# Fitting a minibinder to a LuxR family regulator

How can a small protein cover exposed hydrophobic side chains while accommodating the charged and polar groups among them? This is the problem posed by a largely helical site on the target, a LuxR family transcriptional regulator from Alicyclobacillaceae.

Target sequence: MEDAAMNLTSVIQVGIADDNEQFRETLRDILQYESDMEIVGVWRHGADVLLGLEEVQPDIVLLDINMPFLNGVDTMKRIHERYPEVKVIMLTMHDDDGYVLETLRSGASGYLVKDGSASDIIRAIREVAAGRAIVHPQVTHTVISQFQNYMELNESWKEILTEREMDVLREIANGKSNDEIGKTLHITEKTVKNHISSIFQKLEVSDRTQAVVIALKRRWLPT

Starting binder, 89 residues: MSEEERKELKKIILYGEFLVEYFENKDEDDDDDDEEFIFLLKFVVSSVKYYLAYKGGEMSEDEIEALRRHFDELWEERMKLIRRRRRRQ

This is the structural model for those sequences.
């Protein structure tokens, strides 16, 4: 028991990736009191992380999901490809539910909320350094809510779009031109254009790609 | 941990277990995305059970250790799945 605990007291090298300066300073203050931890990198966005990892490879990176330029999920995937021994703990806000499922599927070693306690962050670092994983219950709550919405969202388009508009949206996702959609659905190209304008207005988007992305995220369309 | 927080975590567990059962009863043998989906649900439900046991103080140390082992097993199975199916195939 004591020998295993002494082995766990080796210095854990930690990197911090978050664009919020106040949060980064808070983490630095918290971690400086832990004798088994050392901050070896501080980065403001995903591209900085990847460049910094060329120079120093921490044991653990605390990685914010919402970073500018290269988001945390894409950053983590690239870390796993290039530096598989670097463990990643994702940090999320309570309302950052758009990426939580993708993040969990991509294999991060830990998932925490940013406004959780300092002791939760410290414990997560130690658990992940020991080769274990940790998921904060608020992240789990977000996942469960998304599964519940998925069950309902298979039909939720009916509250927003007409059946004809959904038919048109399906054909857009299949890569068809307006003329091809008209032939498939037995309507004129002009009628297709009118449906597309209505879809864009109702979804508050400006082009076909944005409309398809929203529909995929809401699980109205198969992937 | 507050009594309100404990009650909420127990609801999360119940909802998660309901969803696991729902998707398992709807599952087709040839849909491996559903299998990964179900596994992810089991994984996150197990993490909440472990957290509740650890922070809640209602379970014996043997029960907490059993939950930790179960969670670690699910974690290892998940990492094998990610490496085999999500790597460049």
């Amino acid at each position: 028991m004591e020998d295993a605990a002494m082995n766990l007291t080796s210095v854990i090298q930690v990197g911090i990736a978050d664009d919020n300066e106040q949060f980064r300073e808070t983490l630095r203050d918290i971690l400086q009191y832990e004798s088994d931890m050392e901050i070896v990198g501080v980065w403001r966005h995903g591209a900085d992380v990847l460049l910094g990892l060329e120079e120093v490879q921490p044991d653990i990176v605390l990685l914010d999901i919402n970073m500018p330029f290269l988001n945390g999920v894409d950053t983590m995937k690239r870390i796993h490809e290039r530096y598989p021994e670097v463990k990643v703990i994702m940090l999320t806000m309570h309302d950052d539910d758009g990426y939580v499922l993708e993040t969990l599927r991509s294999g991060a070693s830990g998932y925490l909320v940013k406004d959780g306690s300092a002791s939760d962050i410290i414990r997560a670092i130690r658990e992940v350094a020991a080769g274990r994983a940790i998921v904060h219950p608020q992240v789990t709550h977000t996942v469960i809510s998304q599964f519940q919405n998925y069950m309902e969202l298979n039909e939720s388009w009916k509250e927003i779009l007409t059946e004809r508009e959904m038919d048109v949206l399906r054909e857009i996702a299949n890569g068809k031109s307006n003329d091809e959609i008209g032939k498939t659905l037995h309507i004129t190209e002009k009628t297709v254009k009118n449906h597309i304008s209505s879809i864009f207005q109702k979804l508050e988007v400006s082009d076909r790609t944005q409309a398809v992305v929203i529909a995929l995220k809401r699980r109205w369309l198969p992937t | 941990m507050s009594e309100e927080e404990r009650k909420e975590l127990k609801k999360i567990i119940l909802y998660g277990e309901f969803l696991v059962e729902y998707f398992e009863n709807k599952d087709e043998d040839d849909d491996d995305d559903d299998e990964e989906f179900i596994f992810l649900l089991k994984f996150v439900v197990s993490s909440v059970k472990y957290y509740l046991a650890y922070k809640g103080g209602e379970m014996s140390e043997d029960e907490i250790e059993a939950l930790r082992r179960h969670f670690d097993e699910l974690w290892e199975e998940r990492m094998k799945l990610i490496r085999r199916r999500r790597r460049r195939q």

Every structure and binding outcome here is computed rather than measured. Each mutant is made from and compared with the running best, initially the starting binder.

## Mutant 1

Suppose L19->P and D72->Y are introduced. Binder L19 lies against target I144, Q148 and M151, and D72 against target R132. What happens to binding?

Prediction: It probably weakens. No reliable complex emerges. Proline may disrupt the binder's first helix, though neither change is tested alone.

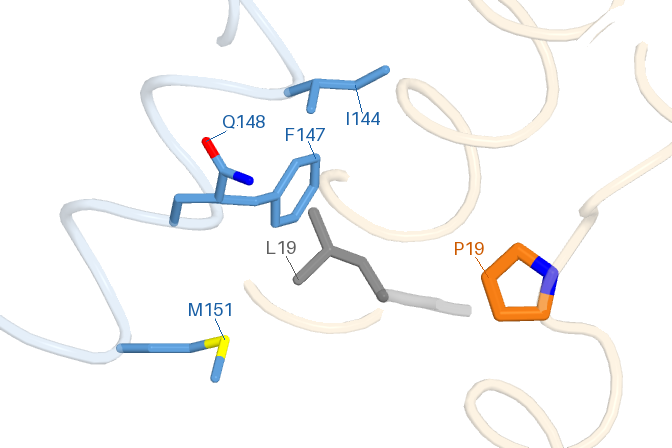
L19->P overlaid on the earlier pose, with the old side chain gray, the new one orange, and target I144, Q148 and M151 blue. The close-ups each come from a single predicted structure, whose polar contacts are dashed; only those that persist from model to model count as bonds in the text.

## Mutant 2

Binder Y54 touches target R123, while R78 hydrogen-bonds to target Y111 and the L104 backbone. Does Y54->L with R78->Y gain or lose affinity?

Prediction: Neither, so the running best stands. L54 has no steady partner, while Y78 rests on target L104 and bonds to the L104 and R105 backbones. Gains and losses may cancel.

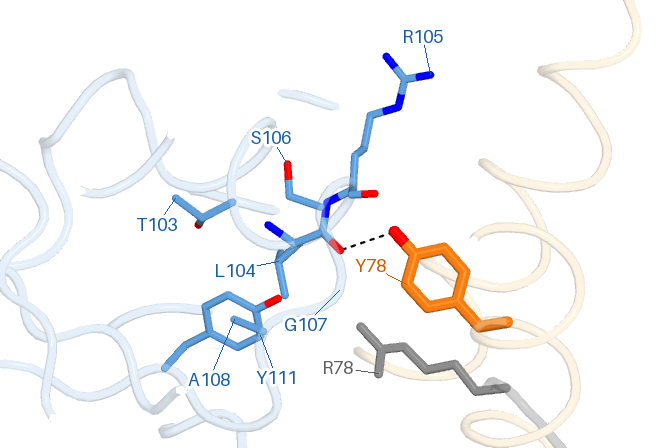
R78->Y beside target L104, R105 and Y111.

## Mutant 3

Is the effect of L19->S and V48->E on affinity positive, negative or null? Binder L19 meets target I144, Q148 and M151; V48 meets target P137 and T140.

Prediction: Negative. The binder finds no dependable placement. Both changes make nonpolar contacts polar, and burying glutamate is probably costly.

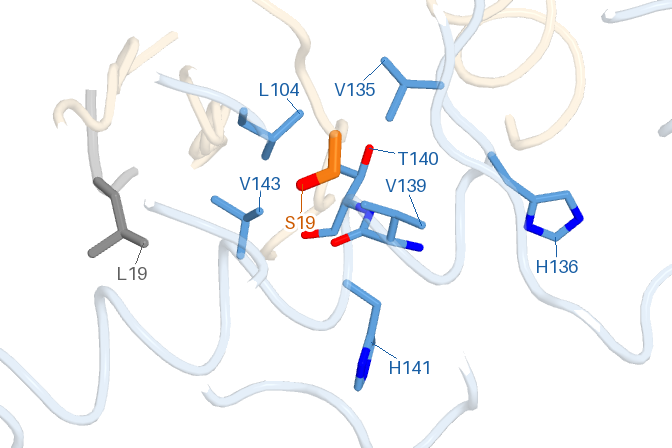
L19->S overlaid on the earlier pose, with target V135, T140 and H141.

## Mutant 4

Choose a label for E8->T with M79->S: beneficial, detrimental or neutral. Binder E8 only grazes target H141, as M79 does target G107.

Prediction: Detrimental. The docking becomes uncertain, which such marginal contacts do not explain.

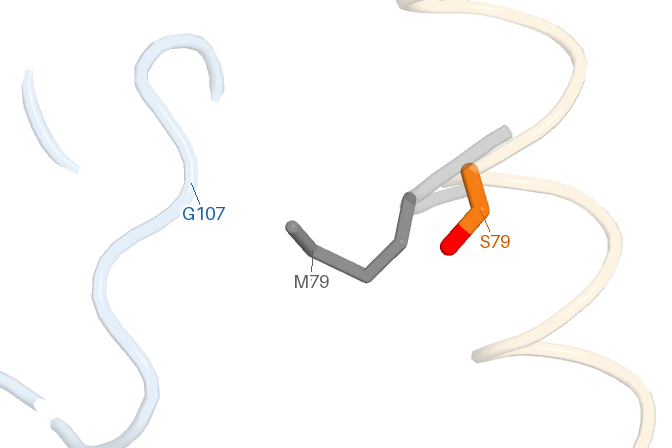
M79->S overlaid on the earlier pose, near target G107.

## Mutant 5

Binder I12 rests on target H141, and Y15 brushes target I144 and Q148. What happens to binding with I12->D and Y15->K?

Prediction: It likely improves greatly, and both changes enter the running best. D12 hydrogen-bonds to target H141 and contacts I144, while K15 lies along target I144 and Q148. Farther along the helix, binder K26 gains a salt bridge to target E155. Aspartate plausibly suits histidine's polar ring, and lysine's flexible stem may fit better than tyrosine, but their contributions cannot be separated.

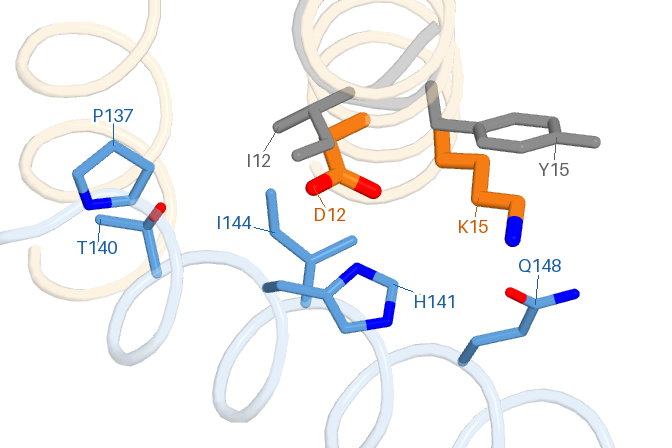
I12->D and Y15->K beside target H141, I144 and Q148.

## Mutant 6

Does W75->F with M79->Y gain or lose affinity? In the binder's third helix, W75 covers target A108, S109 and A133, and M79 touches target G107.

Prediction: It loses affinity. F75 no longer reaches target A108, although Y79 adds target H80. The smaller ring at 75 may cover this patch less well.

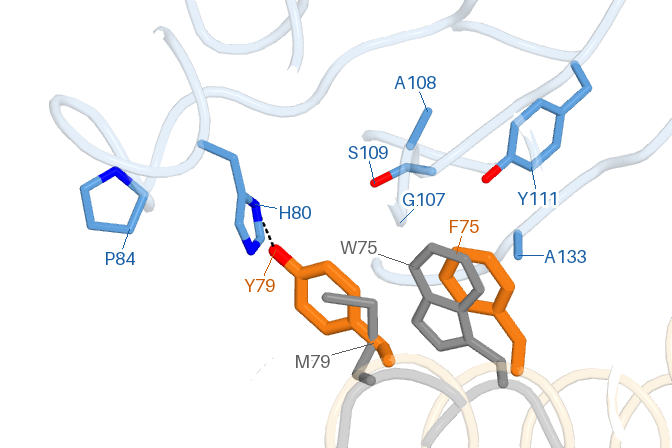
W75->F and M79->Y near target H80, G107, A108 and A133.

## Mutant 7

Binder D12 hydrogen-bonds to target H141, and Y51 sits against target P137. Is the effect of D12->W with Y51->L positive, negative or null?

Prediction: Strongly negative. No trustworthy pose results. Tryptophan may crowd the histidine site, while leucine gives up an aromatic face suited to proline.

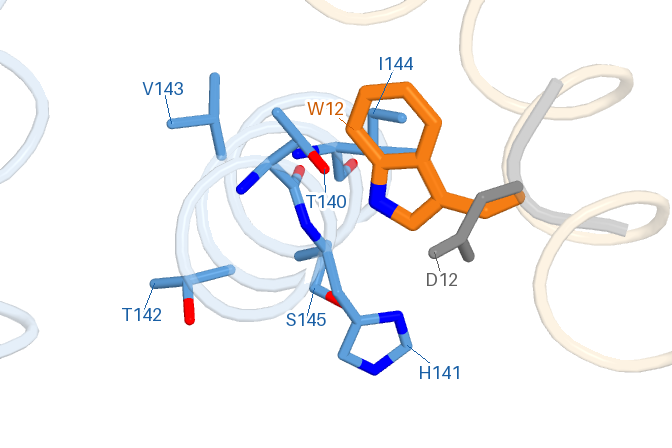
D12->W overlaid on the earlier pose, near target H141 and I144.

## Mutant 8

Which label fits L19->Y with F43->Y: beneficial, detrimental or neutral? Binder L19 now nestles among target F147, Q148 and M151, and F43 touches target V135.

Prediction: Highly detrimental. The complex cannot be modelled with confidence. Tyrosine may be too bulky at 19, or either new hydroxyl may lack a partner.

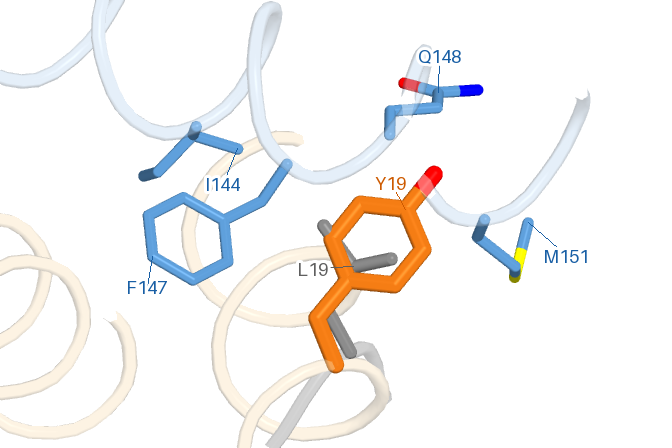
L19->Y overlaid on the earlier pose, near target F147, Q148 and M151.

## Mutant 9

Suppose Y22->R and E36->D are introduced. Binder Y22 touches target M151 and hydrogen-bonds to N154 and E155; binder E36 forms a salt bridge with target R105. How does binding respond?

Prediction: It probably weakens sharply. R22 keeps only target M151, and D36 scarcely reaches target R105. Aspartate retains the charge but seems too short, and losing tyrosine's bonds may add to the cost.

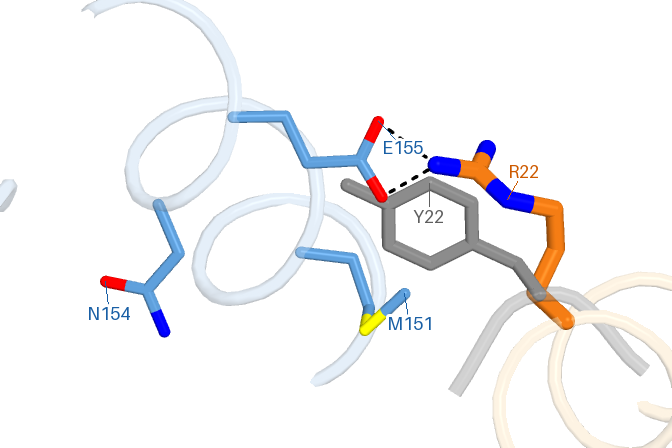
Y22->R beside target M151, N154 and E155.

## Mutant 10

Binder S46 has no steady target partner, while R78 now bonds to the backbones of target L104 and A108. Is affinity gained or lost with S46->A and R78->F?

Prediction: Gained, and both changes join the running best. F78 lies against target L104, while A46 still makes no lasting contact. Phenylalanine may supply useful hydrophobic burial, and alanine may stabilize the second helix; either could be responsible.

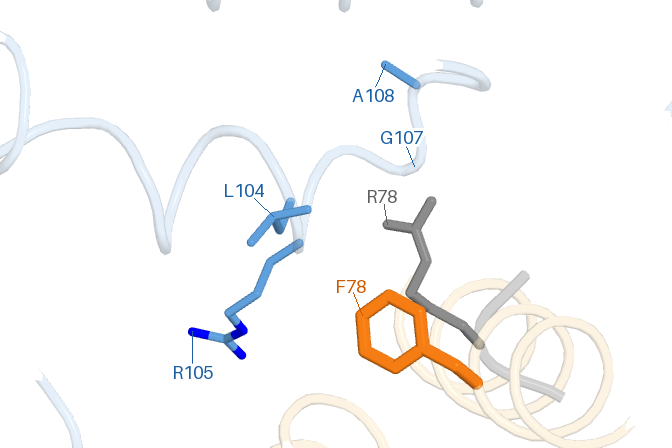
R78->F beside target L104, R105 and A108.

## Mutant 11

Is the effect of F37->Y with R68->S positive, negative or null? Binder F37 meets target F147 and Y150. R68 forms a salt bridge with target E127, bonds to the A133 backbone and lies against the like-charged R132.

Prediction: Strongly negative. Y37 trades target Y150 for R105, and S68 bonds only to target R132. The lost salt bridge and altered aromatic packing may both matter.

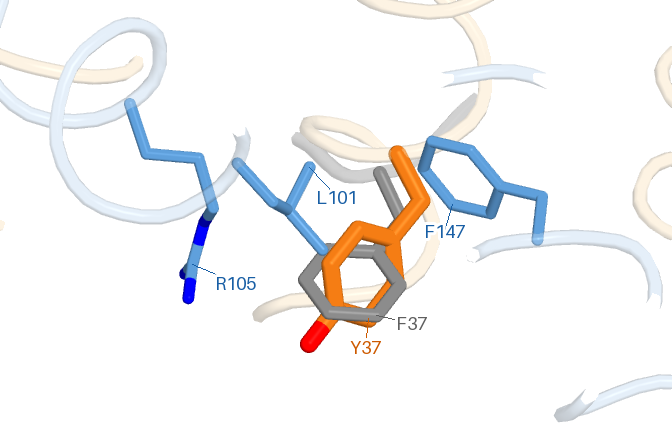
F37->Y near target R105 and F147, with the old binder overlaid on the new pose.

## Mutant 12

Binder V44 touches target T140, V143 and I144, and R86 bonds to the target's S106 backbone. Label V44->I with R86->M beneficial, detrimental or neutral.

Prediction: Neutral, so neither is kept. I44 has the same partners, and M86 rests on target H80 and S106. The extra carbon at 44 appears tolerated.

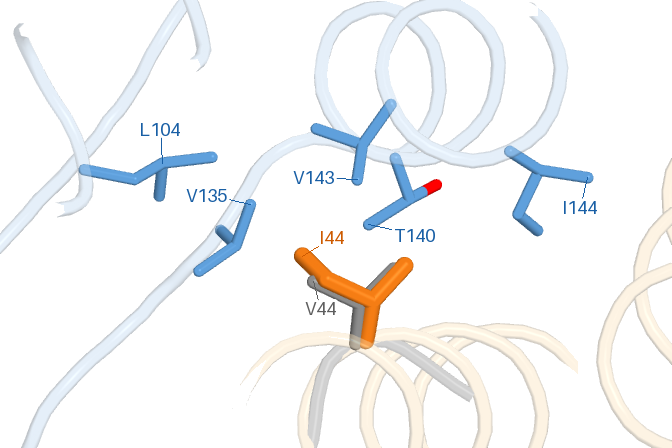
V44->I among target T140, V143 and I144.

## Mutant 13

What happens to binding with D12->V and K55->R? Binder D12 engages target H141 and I144, and K55 pairs with target D120.

Prediction: It probably weakens greatly. R55 preserves the salt bridge, whereas V12 touches target H141 without a hydrogen bond and loses I144. This suggests position 12 as the cause, without isolating it.

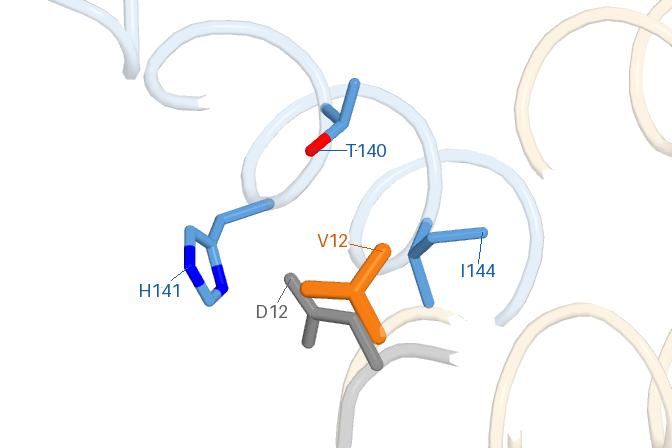
D12->V beside target H141 and I144.

## Mutant 14

Binder D12 bonds to target H141, while R68 pairs with target E127 close to R132. Does D12->H with R68->E gain or lose affinity?

Prediction: It loses a great deal. H12 contacts target H141 without bonding, and E68 pairs with target R132 instead of E127. Relieving the like-charge contact apparently cannot repay the lost interactions.

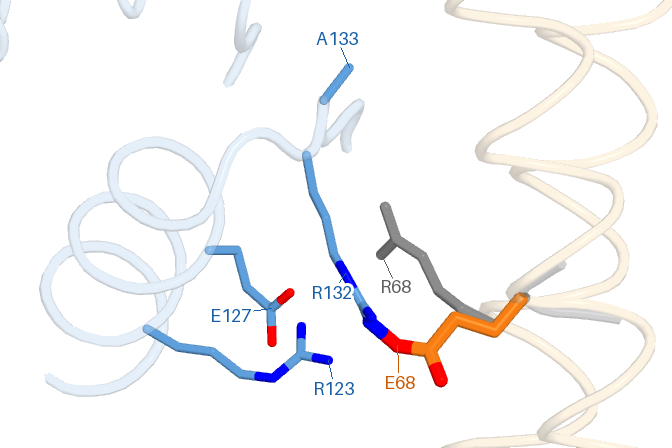
R68->E near target E127, R132 and A133.

## Mutant 15

Is the effect of Y50->Q with R85->E positive, negative or null? Binder Y50 skims target R123, and R85 bonds to the backbone of target R105 despite their like charges.

Prediction: Strongly negative. Q50 remains marginal, E85 finds no steady partner, and binder Y54 loses its bond to target R123. The lost hydrogen bonds may outweigh any relief of repulsion.

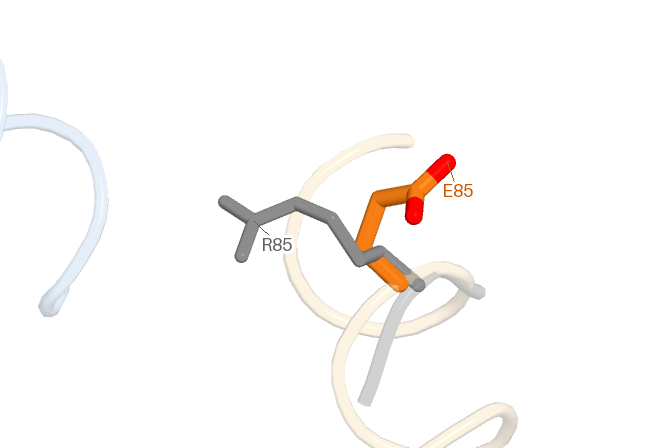
R85->E with the old binder overlaid on the new pose and no target residue near enough to draw.

## Mutant 16

Binder F23 contacts target F147, Y150 and M151; L40 contacts target L104 and F147. Is F23->R with L40->M beneficial, detrimental or neutral?

Prediction: Neutral, leaving the running best unchanged. R23 retains only target F147, and M40 meets target L104 and R105. Regained hydrogen bonds from binder S47 and the V44 backbone to target T140 may offset the reduced packing.

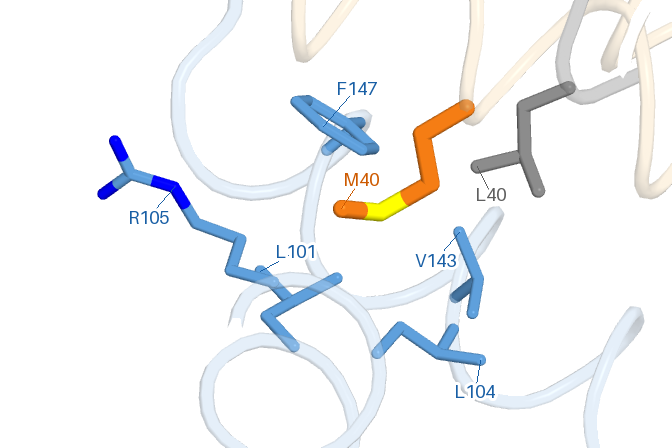
L40->M near target L104, R105 and F147.

## Mutant 17

Suppose E36->F and L41->Y are introduced. Binder E36 pairs with target R105, and L41 leans on target F147. What happens to binding?

Prediction: It probably weakens. F36 lies against target L101 and R105, while Y41 touches target I144 and bonds to the V143 backbone. The salt bridge disappears and binder L19 loses target Q148 and M151, suggesting that the larger rings disturb the fit.

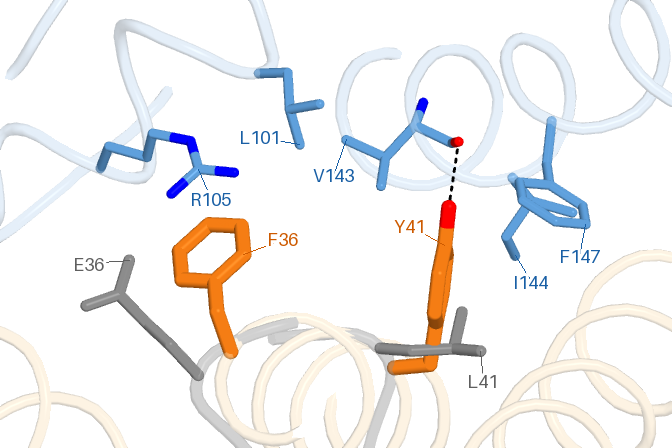
L41->Y and E36->F near target L101, R105 and V143, with the old binder overlaid on the new pose.

## Mutant 18

Binder L19 touches target F147, Q148 and M151, and V48 touches target T140. Does L19->M with V48->L gain or lose affinity?

Prediction: It loses affinity. M19 adds target I144 and L48 adds target P137, but binder S47 and Y54 lose their respective hydrogen bonds to target V135 and R123. The longer side chains may nudge the second helix out of place.

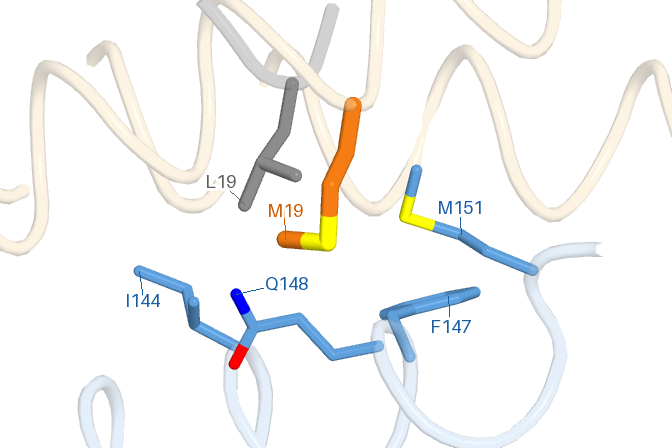
L19->M among target I144, F147, Q148 and M151.

## What this target wants

The overall best is mutant 10, carrying I12->D, Y15->K, S46->A and R78->F. It has a confidently modelled interface and is predicted to bind far better than the start.

Final sequence: MSEEERKELKKDILKGEFLVEYFENKDEDDDDDDEEFIFLLKFVVASVKYYLAYKGGEMSEDEIEALRRHFDELWEEFMKLIRRRRRRQ

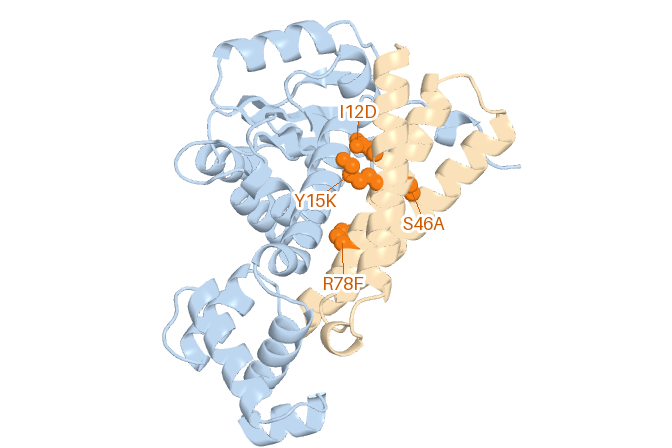
The final complex, with the target pale blue, the binder pale orange and the changed side chains as orange spheres.

The predictions favor a broad nonpolar surface. Binder L19, F23, F37, L40 and L41 gather around target F147, V44 and V48 cover target T140, and the rings of Y51, W75 and F78 meet target P137, A133 and L104, respectively. Binder positions 23, 40 and 44 appear to allow some variation.

Around that surface, they favor polar groups with the right reach: aspartate at binder position 12 for target H141, accompanied by lysine at 15; tyrosine at 22 for target E155; glutamate at 36 for target R105; and arginines at 68 and 85 for target E127 and the R105 backbone.

They disfavor mutants that replace binder D12 or L19, shorten salt-bridging side chains, or reverse an arginine's charge where it already makes hydrogen bonds. Because the changes come in pairs, each single-position preference remains an inference.